The binder covers a patch of Staphylococcus haemolyticus thioredoxin made mostly of loops, with helices at its edges. The patch offers a tryptophan, a proline, a methionine and a phenylalanine for nonpolar contact, backbone groups open to hydrogen bonding, and an acidic rim.

Target sequence: MAIVKVTDSNFDENIQSGVKLVDFWATWCGPCKMIAPVLEELAGDYDGKADILKLDVDENPSTAAKFEVMSIPTLIVFKDGEPVDKVVGFQPKENLAEVLDKHL

Starting nanobody sequence: EVQVVESGGGLVQPGGSLRLSCAASGFSLSNDRVIIGWYRQAPGNQHERVAIILPDGSAHYPDSVKGRFTISRDNAKNTGYLQMNSLKSEDTAVYYCATGYYNDYTVEIDYWGQGTQVTVSS

Backbone model:
Amino acid sequence: MAIVKVTDSNFDENIQSGVKLVDFWATWCGPCKMIAPVLEELAGDYDGKADILKLDVDENPSTAAKFEVMSIPTLIVFKDGEPVDKVVGFQPKENLAEVLDKHL
Amino acid sequence: EVQVVESGGGLVQPGGSLRLSCAASGFSLSNDRVIIGWYRQAPGNQHERVAIILPDGSAHYPDSVKGRFTISRDNAKNTGYLQMNSLKSEDTAVYYCATGYYNDYTVEIDYWGQGTQVTVSS
Repeated sequence: MAIVKVTDSNFDENIQSGVKLVDFWATWCGPCKMIAPVLEELAGDYDGKADILKLDVDENPSTAAKFEVMSIPTLIVFKDGEPVDKVVGFQPKENLAEVLDKHL
Repeated sequence: EVQVVESGGGLVQPGGSLRLSCAASGFSLSNDRVIIGWYRQAPGNQHERVAIILPDGSAHYPDSVKGRFTISRDNAKNTGYLQMNSLKSEDTAVYYCATGYYNDYTVEIDYWGQGTQVTVSS
């Protein structure tokens, strides 16, 4: 399943149910570009179990400010609309998988 | 102690210009991992980034200010700048200079100034 882009206007409805990993990123962020292929693999591995979403913090400042994202990439796990875990910075796929598995 | 202090805010008419300064102390802008950003917050709104300059000199802006604002840095004076042109009433806000570090795993904003008021009003 492809990574789904979310925005300030549709964020709440996209995290309302299930397990969601949201990637807070920006186009100028080098480490954000390095984690992108890791997240593509993760999305494939977790198809049907968890959804991988992305939010550009420059285009969507309200949501970024709501979750106080001051470092990027920041990955927040939502379960049924509630933030339940957070990872800051580049991580290998194995670490992100462990984080997701805790909430499935 | 790491500090940044903004100056240059004020009252300006629509279409006018202002140049904000960000004086850094406790660290060097010559460091090849230091970033400078400018943020703003209007009453009732969340803060938003209006500019960032990376150690390689590249600058990035959101669409709302692109073409009107220019960020720069003078490493010898340990000072960052935000040139704001063609100002509009919606640019009225408190402007904050922020600094942080770019590394292999993350881009972080660690230190913020106290802010300087910019008011665009006829």

Residues are numbered sequentially along each chain, not by an antibody scheme. All structures and binding effects here are computed estimates, which only experiments could confirm.

At the start, the binder's CDR3 loop pairs backbone to backbone with the target: Y105 with target F90, V107 with target I72, and I109 with target M70. Binder T106 also hydrogen bonds to the backbone of target I72. Binder R49, I52, H60 and V107 gather around target W28, and R49 forms a salt bridge with target D58.

Round 1 tries H60F + D104V + Y105S, which ranks worse than the start. Phenylalanine keeps histidine's contact with target W28, and valine, like aspartate, only grazes target P31 and M34. Serine retains the backbone bond to target F90 but loses tyrosine's packing against it, a plausible cost. The bonds from binder T106 and I109 to the target backbone also disappear.

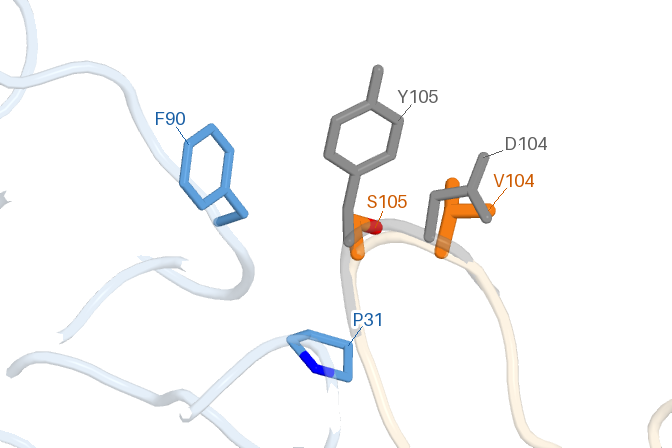
Y105S and D104V near target P31 and F90, with old side chains in gray, new ones in orange and target residues in blue. Only one of the repeated predictions is pictured each time, with dashes for its possible hydrogen bonds; a bond that most other predictions lack is treated as absent in the text.

In round 2, Y105S + I109Y is predicted to destabilize the complex. Both original residues pair with the target backbone, and Y105 also rests against target F90. The variant cannot be placed reliably on the target, so its contacts offer no explanation.

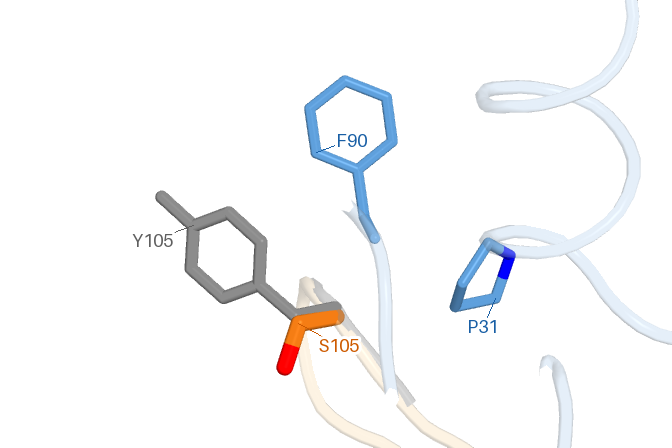
Y105S beside target P31 and F90.

Round 3, D104M + T106W, ranks about level with the start, which remains the current lead. Methionine stays at the fringe of target P31 and M34. Tryptophan gives up threonine's bond to target I72 and only skims the nearby loops, while binder E108 gains a hydrogen bond to target S71. Extra bulk does not automatically bring close packing.

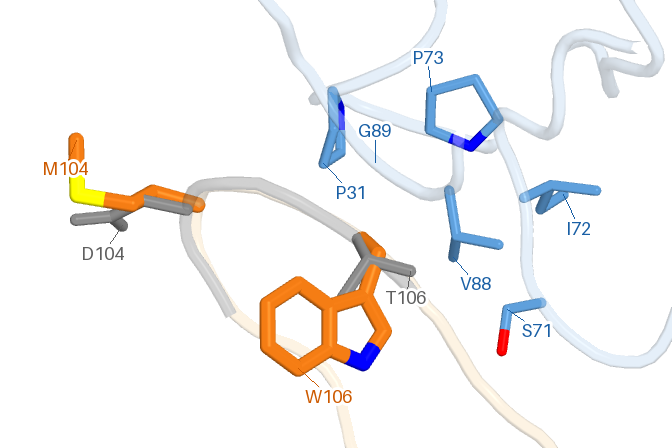
T106W and D104M among target P31, S71, I72, P73, V88 and G89.

With I52W + Y102F + Y105E, round 4 ranks far worse. The original residues lie against target W28, P31 and F90, respectively, and no dependable arrangement emerges for their replacements. Tryptophan may crowd target W28, or glutamate may suit the nonpolar F90 poorly, but the mutations cannot be judged separately.

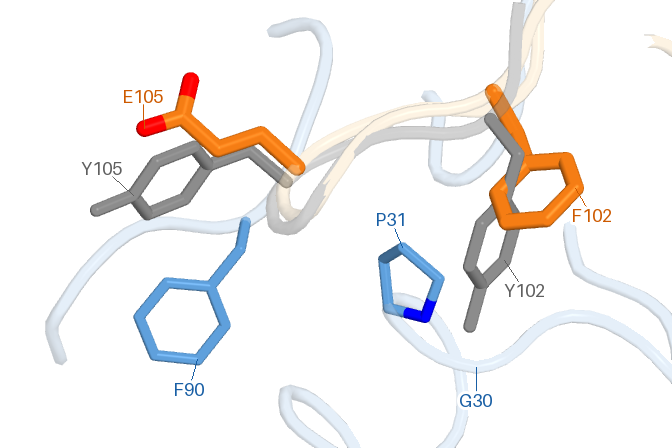
Y105E and Y102F with target G30, P31 and F90.

Round 5 introduces N31S + Y102L + E108R and leaves the ranking essentially unchanged. Leucine takes over tyrosine's contact with target P31, arginine lies against target S71 as glutamate does, and binder position 31 has no lasting contact either way. Binder Q46 gains a bond to the backbone of target E59, perhaps offsetting the bonds lost by binder T106 and I109.

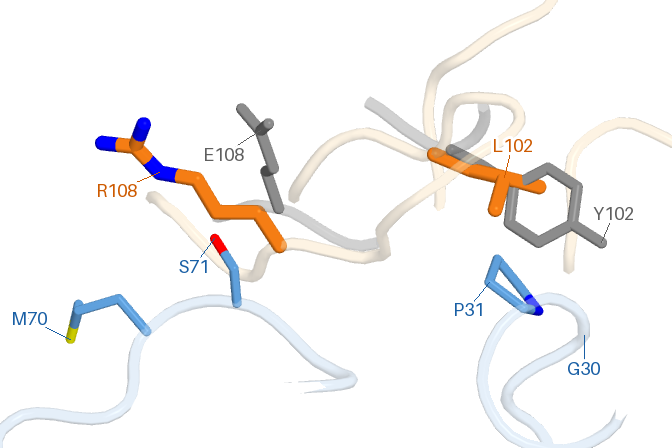
Y102L and E108R near target G30, P31, M70 and S71.

D104W + T106L + V107M, in round 6, ranks worse. Tryptophan reaches target F90, and leucine trades threonine's hydrogen bond for contact with target S71 and V88. Methionine keeps valine's contact with target W28 and backbone bond to I72, but loses P31. The larger side chains may fit less comfortably despite their new contacts.

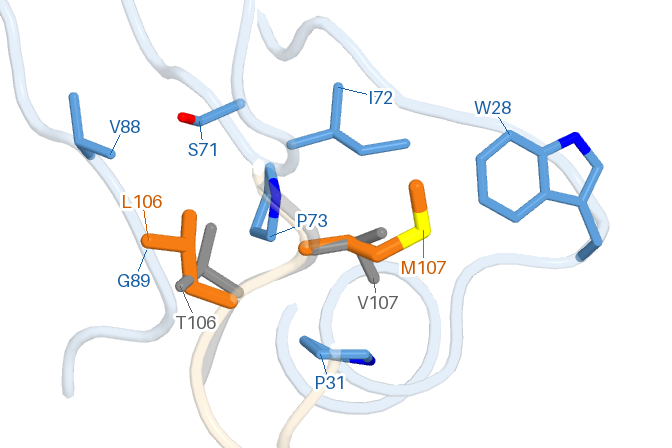
T106L and V107M amid target W28, P31, S71, I72 and V88.

Round 7 tests N31D + Y102I + I109L, with little predicted effect on stability, so the start is still the current lead. Binder position 31 again makes no steady contact. Isoleucine only brushes target P31, and leucine loses the backbone bond to target M70. Binder T106 also loses its bond, while V107 gains contact with target C29. The contacts do not clearly explain why these losses cost so little.

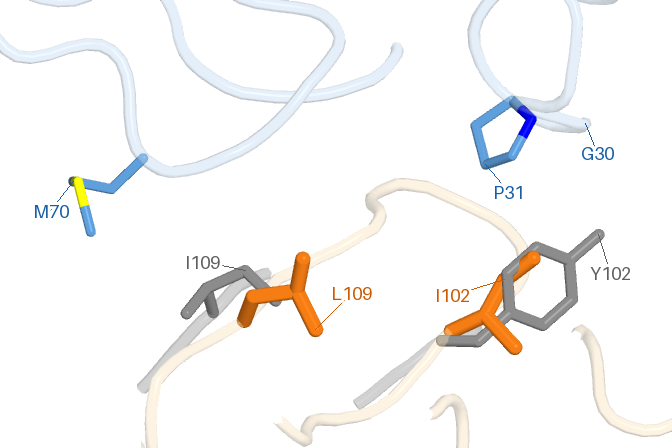
Y102I and I109L beside target G30, P31 and M70.

In round 8, A59T + E108R + D110K ranks slightly better and becomes the current lead. Arginine preserves the contact with target S71, and binder positions 59 and 110 have no steady partner before or after. Replacing acidic residues with basic ones may suit a target that is acidic overall, though no new contact accounts for the gain.

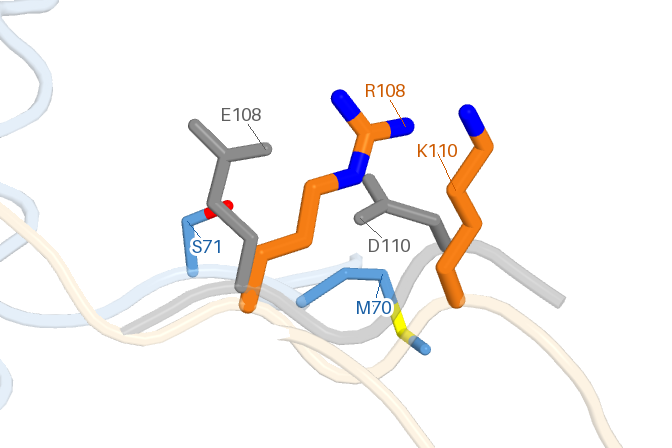
E108R and D110K with target M70 and S71.

Round 9 adds S28T + T106V, which is predicted to stabilize the complex and is carried forward. Binder position 28 stays out of steady contact. In the round 8 model, T106 only grazes its target neighbors, with no bond to I72. Valine, similar in shape but nonpolar, settles against target G89, and binder L54 gains contact with target W28. A likely lesson is that a methyl group serves better here than a hydroxyl with an unreliable partner.

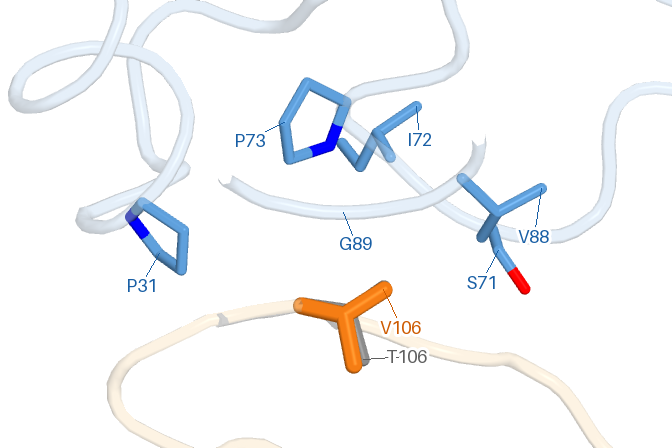
T106V among target P31, I72, P73, V88 and G89.

Y102L + Y105L ranks about the same in round 10 and is not kept. In the current lead, Y102 touches target P31 and hydrogen bonds to the backbone of target G30; leucine does neither. L105 keeps both the backbone bond and the packing with target F90, suggesting that this position can do without an aromatic ring.

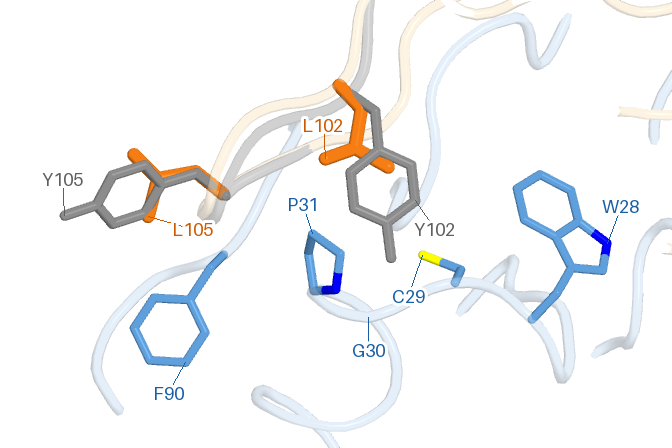
Y105L and Y102L near target G30, P31 and F90.

Round 11, H60L + R108Q, is predicted to destabilize the complex greatly. Leucine still touches target W28 and glutamine still touches target S71, while binder I35 replaces L54 against W28. These modest shifts do not explain so large a drop. Losing histidine's flat ring beside the tryptophan may matter, but the positive charge at binder position 108 is removed at the same time.

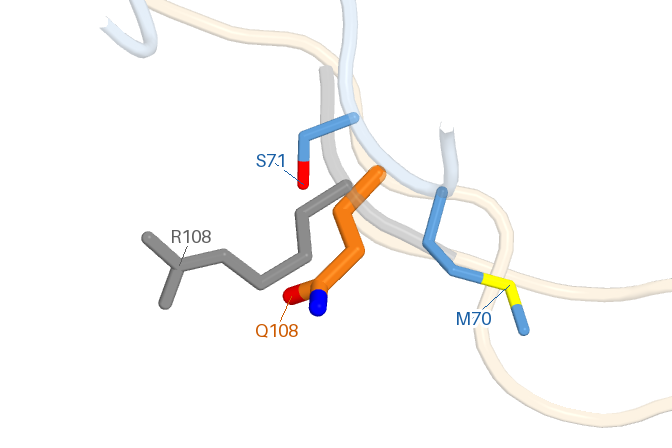
R108Q beside target M70 and S71.

Round 12 brings I36L + Y102L, which ranks better and becomes the current lead. Binder position 36 has no steady target contact in either form, and L102 again lets go of target G30 and P31. Binder E48 now meets target P61, while binder D63 comes near target E59, a potentially repulsive pairing. The contacts leave the gain unexplained; a subtle change within the nanobody is one possibility.

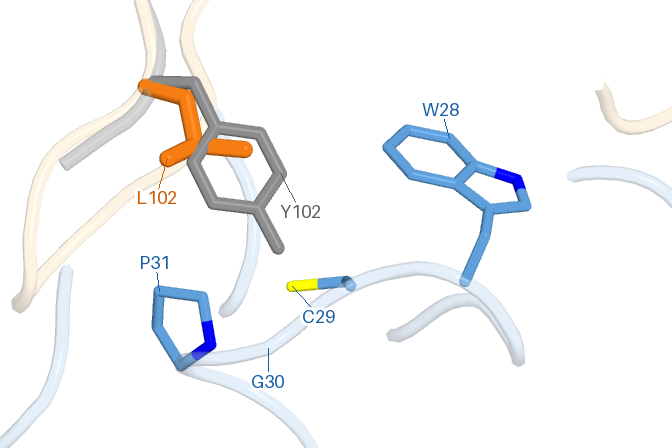
Y102L with target W28, C29, G30 and P31.

In round 13, H60V + Y105V ranks worse. V105 keeps the bond and packing with target F90 and adds target G89. V60 still touches target W28, but binder R49 and L54 lose contact with that ring as I35 gains it. Disturbed packing around the tryptophan is a possible cause, as in round 11.

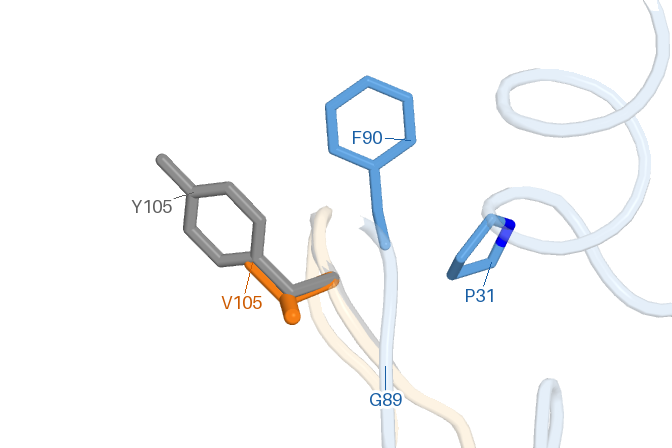
Y105V near target P31, G89 and F90.

Round 14 applies T59A + R108E, which makes little difference to the ranking and is not adopted. Both mutations restore starting residues. Binder position 59 still lacks a steady partner, and glutamate keeps the contact with target S71, although binder W112 parts from target M70. Arginine therefore seems dispensable at position 108.

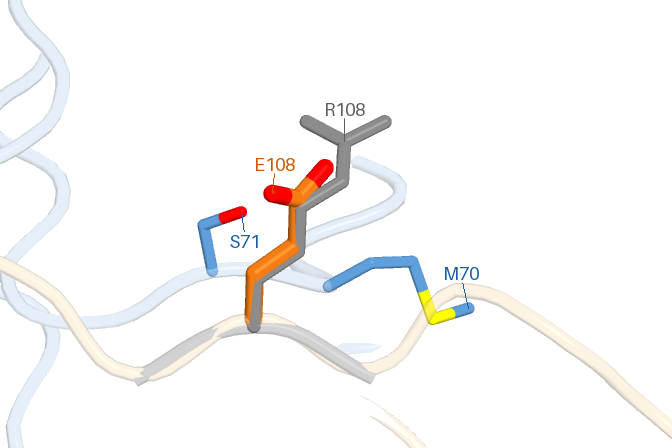
R108E beside target M70 and S71.

V106T + R108E, in round 15, is predicted to destabilize the complex. Threonine regains the bond to target I72 but loses valine's contact with target G89, while glutamate stays against target S71. Because R108E is also present in the neutral round 14, the loss of valine is the likelier cause, in agreement with round 9. A hydrogen bond may not repay the cost of taking a hydroxyl out of water.

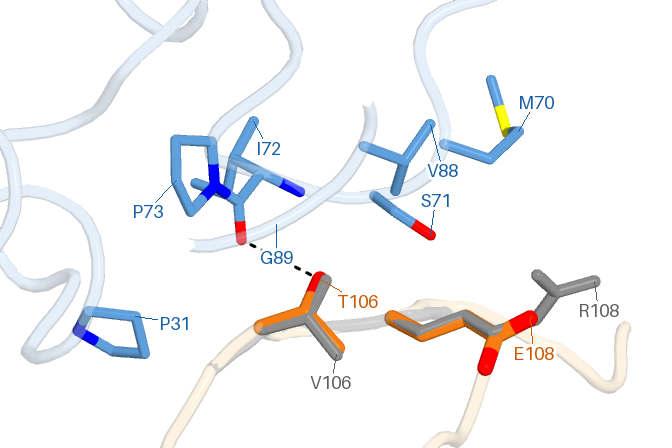
V106T and R108E among target M70, S71, I72 and G89.

The best design is the lead from round 12, carrying S28T + I36L + A59T + Y102L + T106V + E108R + D110K. It ranks far better than the start, and its interface is predicted with moderate confidence.

Final sequence: EVQVVESGGGLVQPGGSLRLSCAASGFTLSNDRVILGWYRQAPGNQHERVAIILPDGSTHYPDSVKGRFTISRDNAKNTGYLQMNSLKSEDTAVYYCATGYLNDYVVRIKYWGQGTQVTVSS

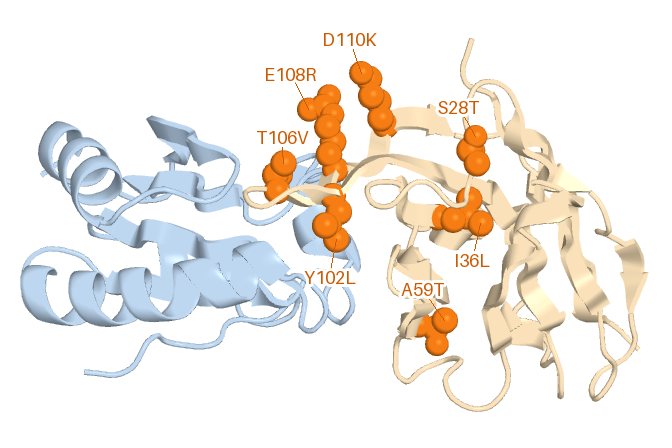
The final complex, with the target in pale blue, the binder in pale orange and side chains that differ from the start as orange spheres.

For this target, the predictions favor a CDR3 whose backbone at positions 105, 107 and 109 pairs with target F90, I72 and M70. They favor tyrosine or leucine at binder position 105 and a compact, nonpolar valine at 106, against target G89. Target W28 is cradled by binder R49, I52, L54, H60 and V107, with R49 also bridging to target D58. Binder position 102 need not touch the target, and 108 accepts arginine or glutamate.

The predictions argue against replacing binder H60, putting serine, glutamate or valine at 105, or enlarging I52 or V107. Every variant with such a change ranks worse, although each also carries other mutations.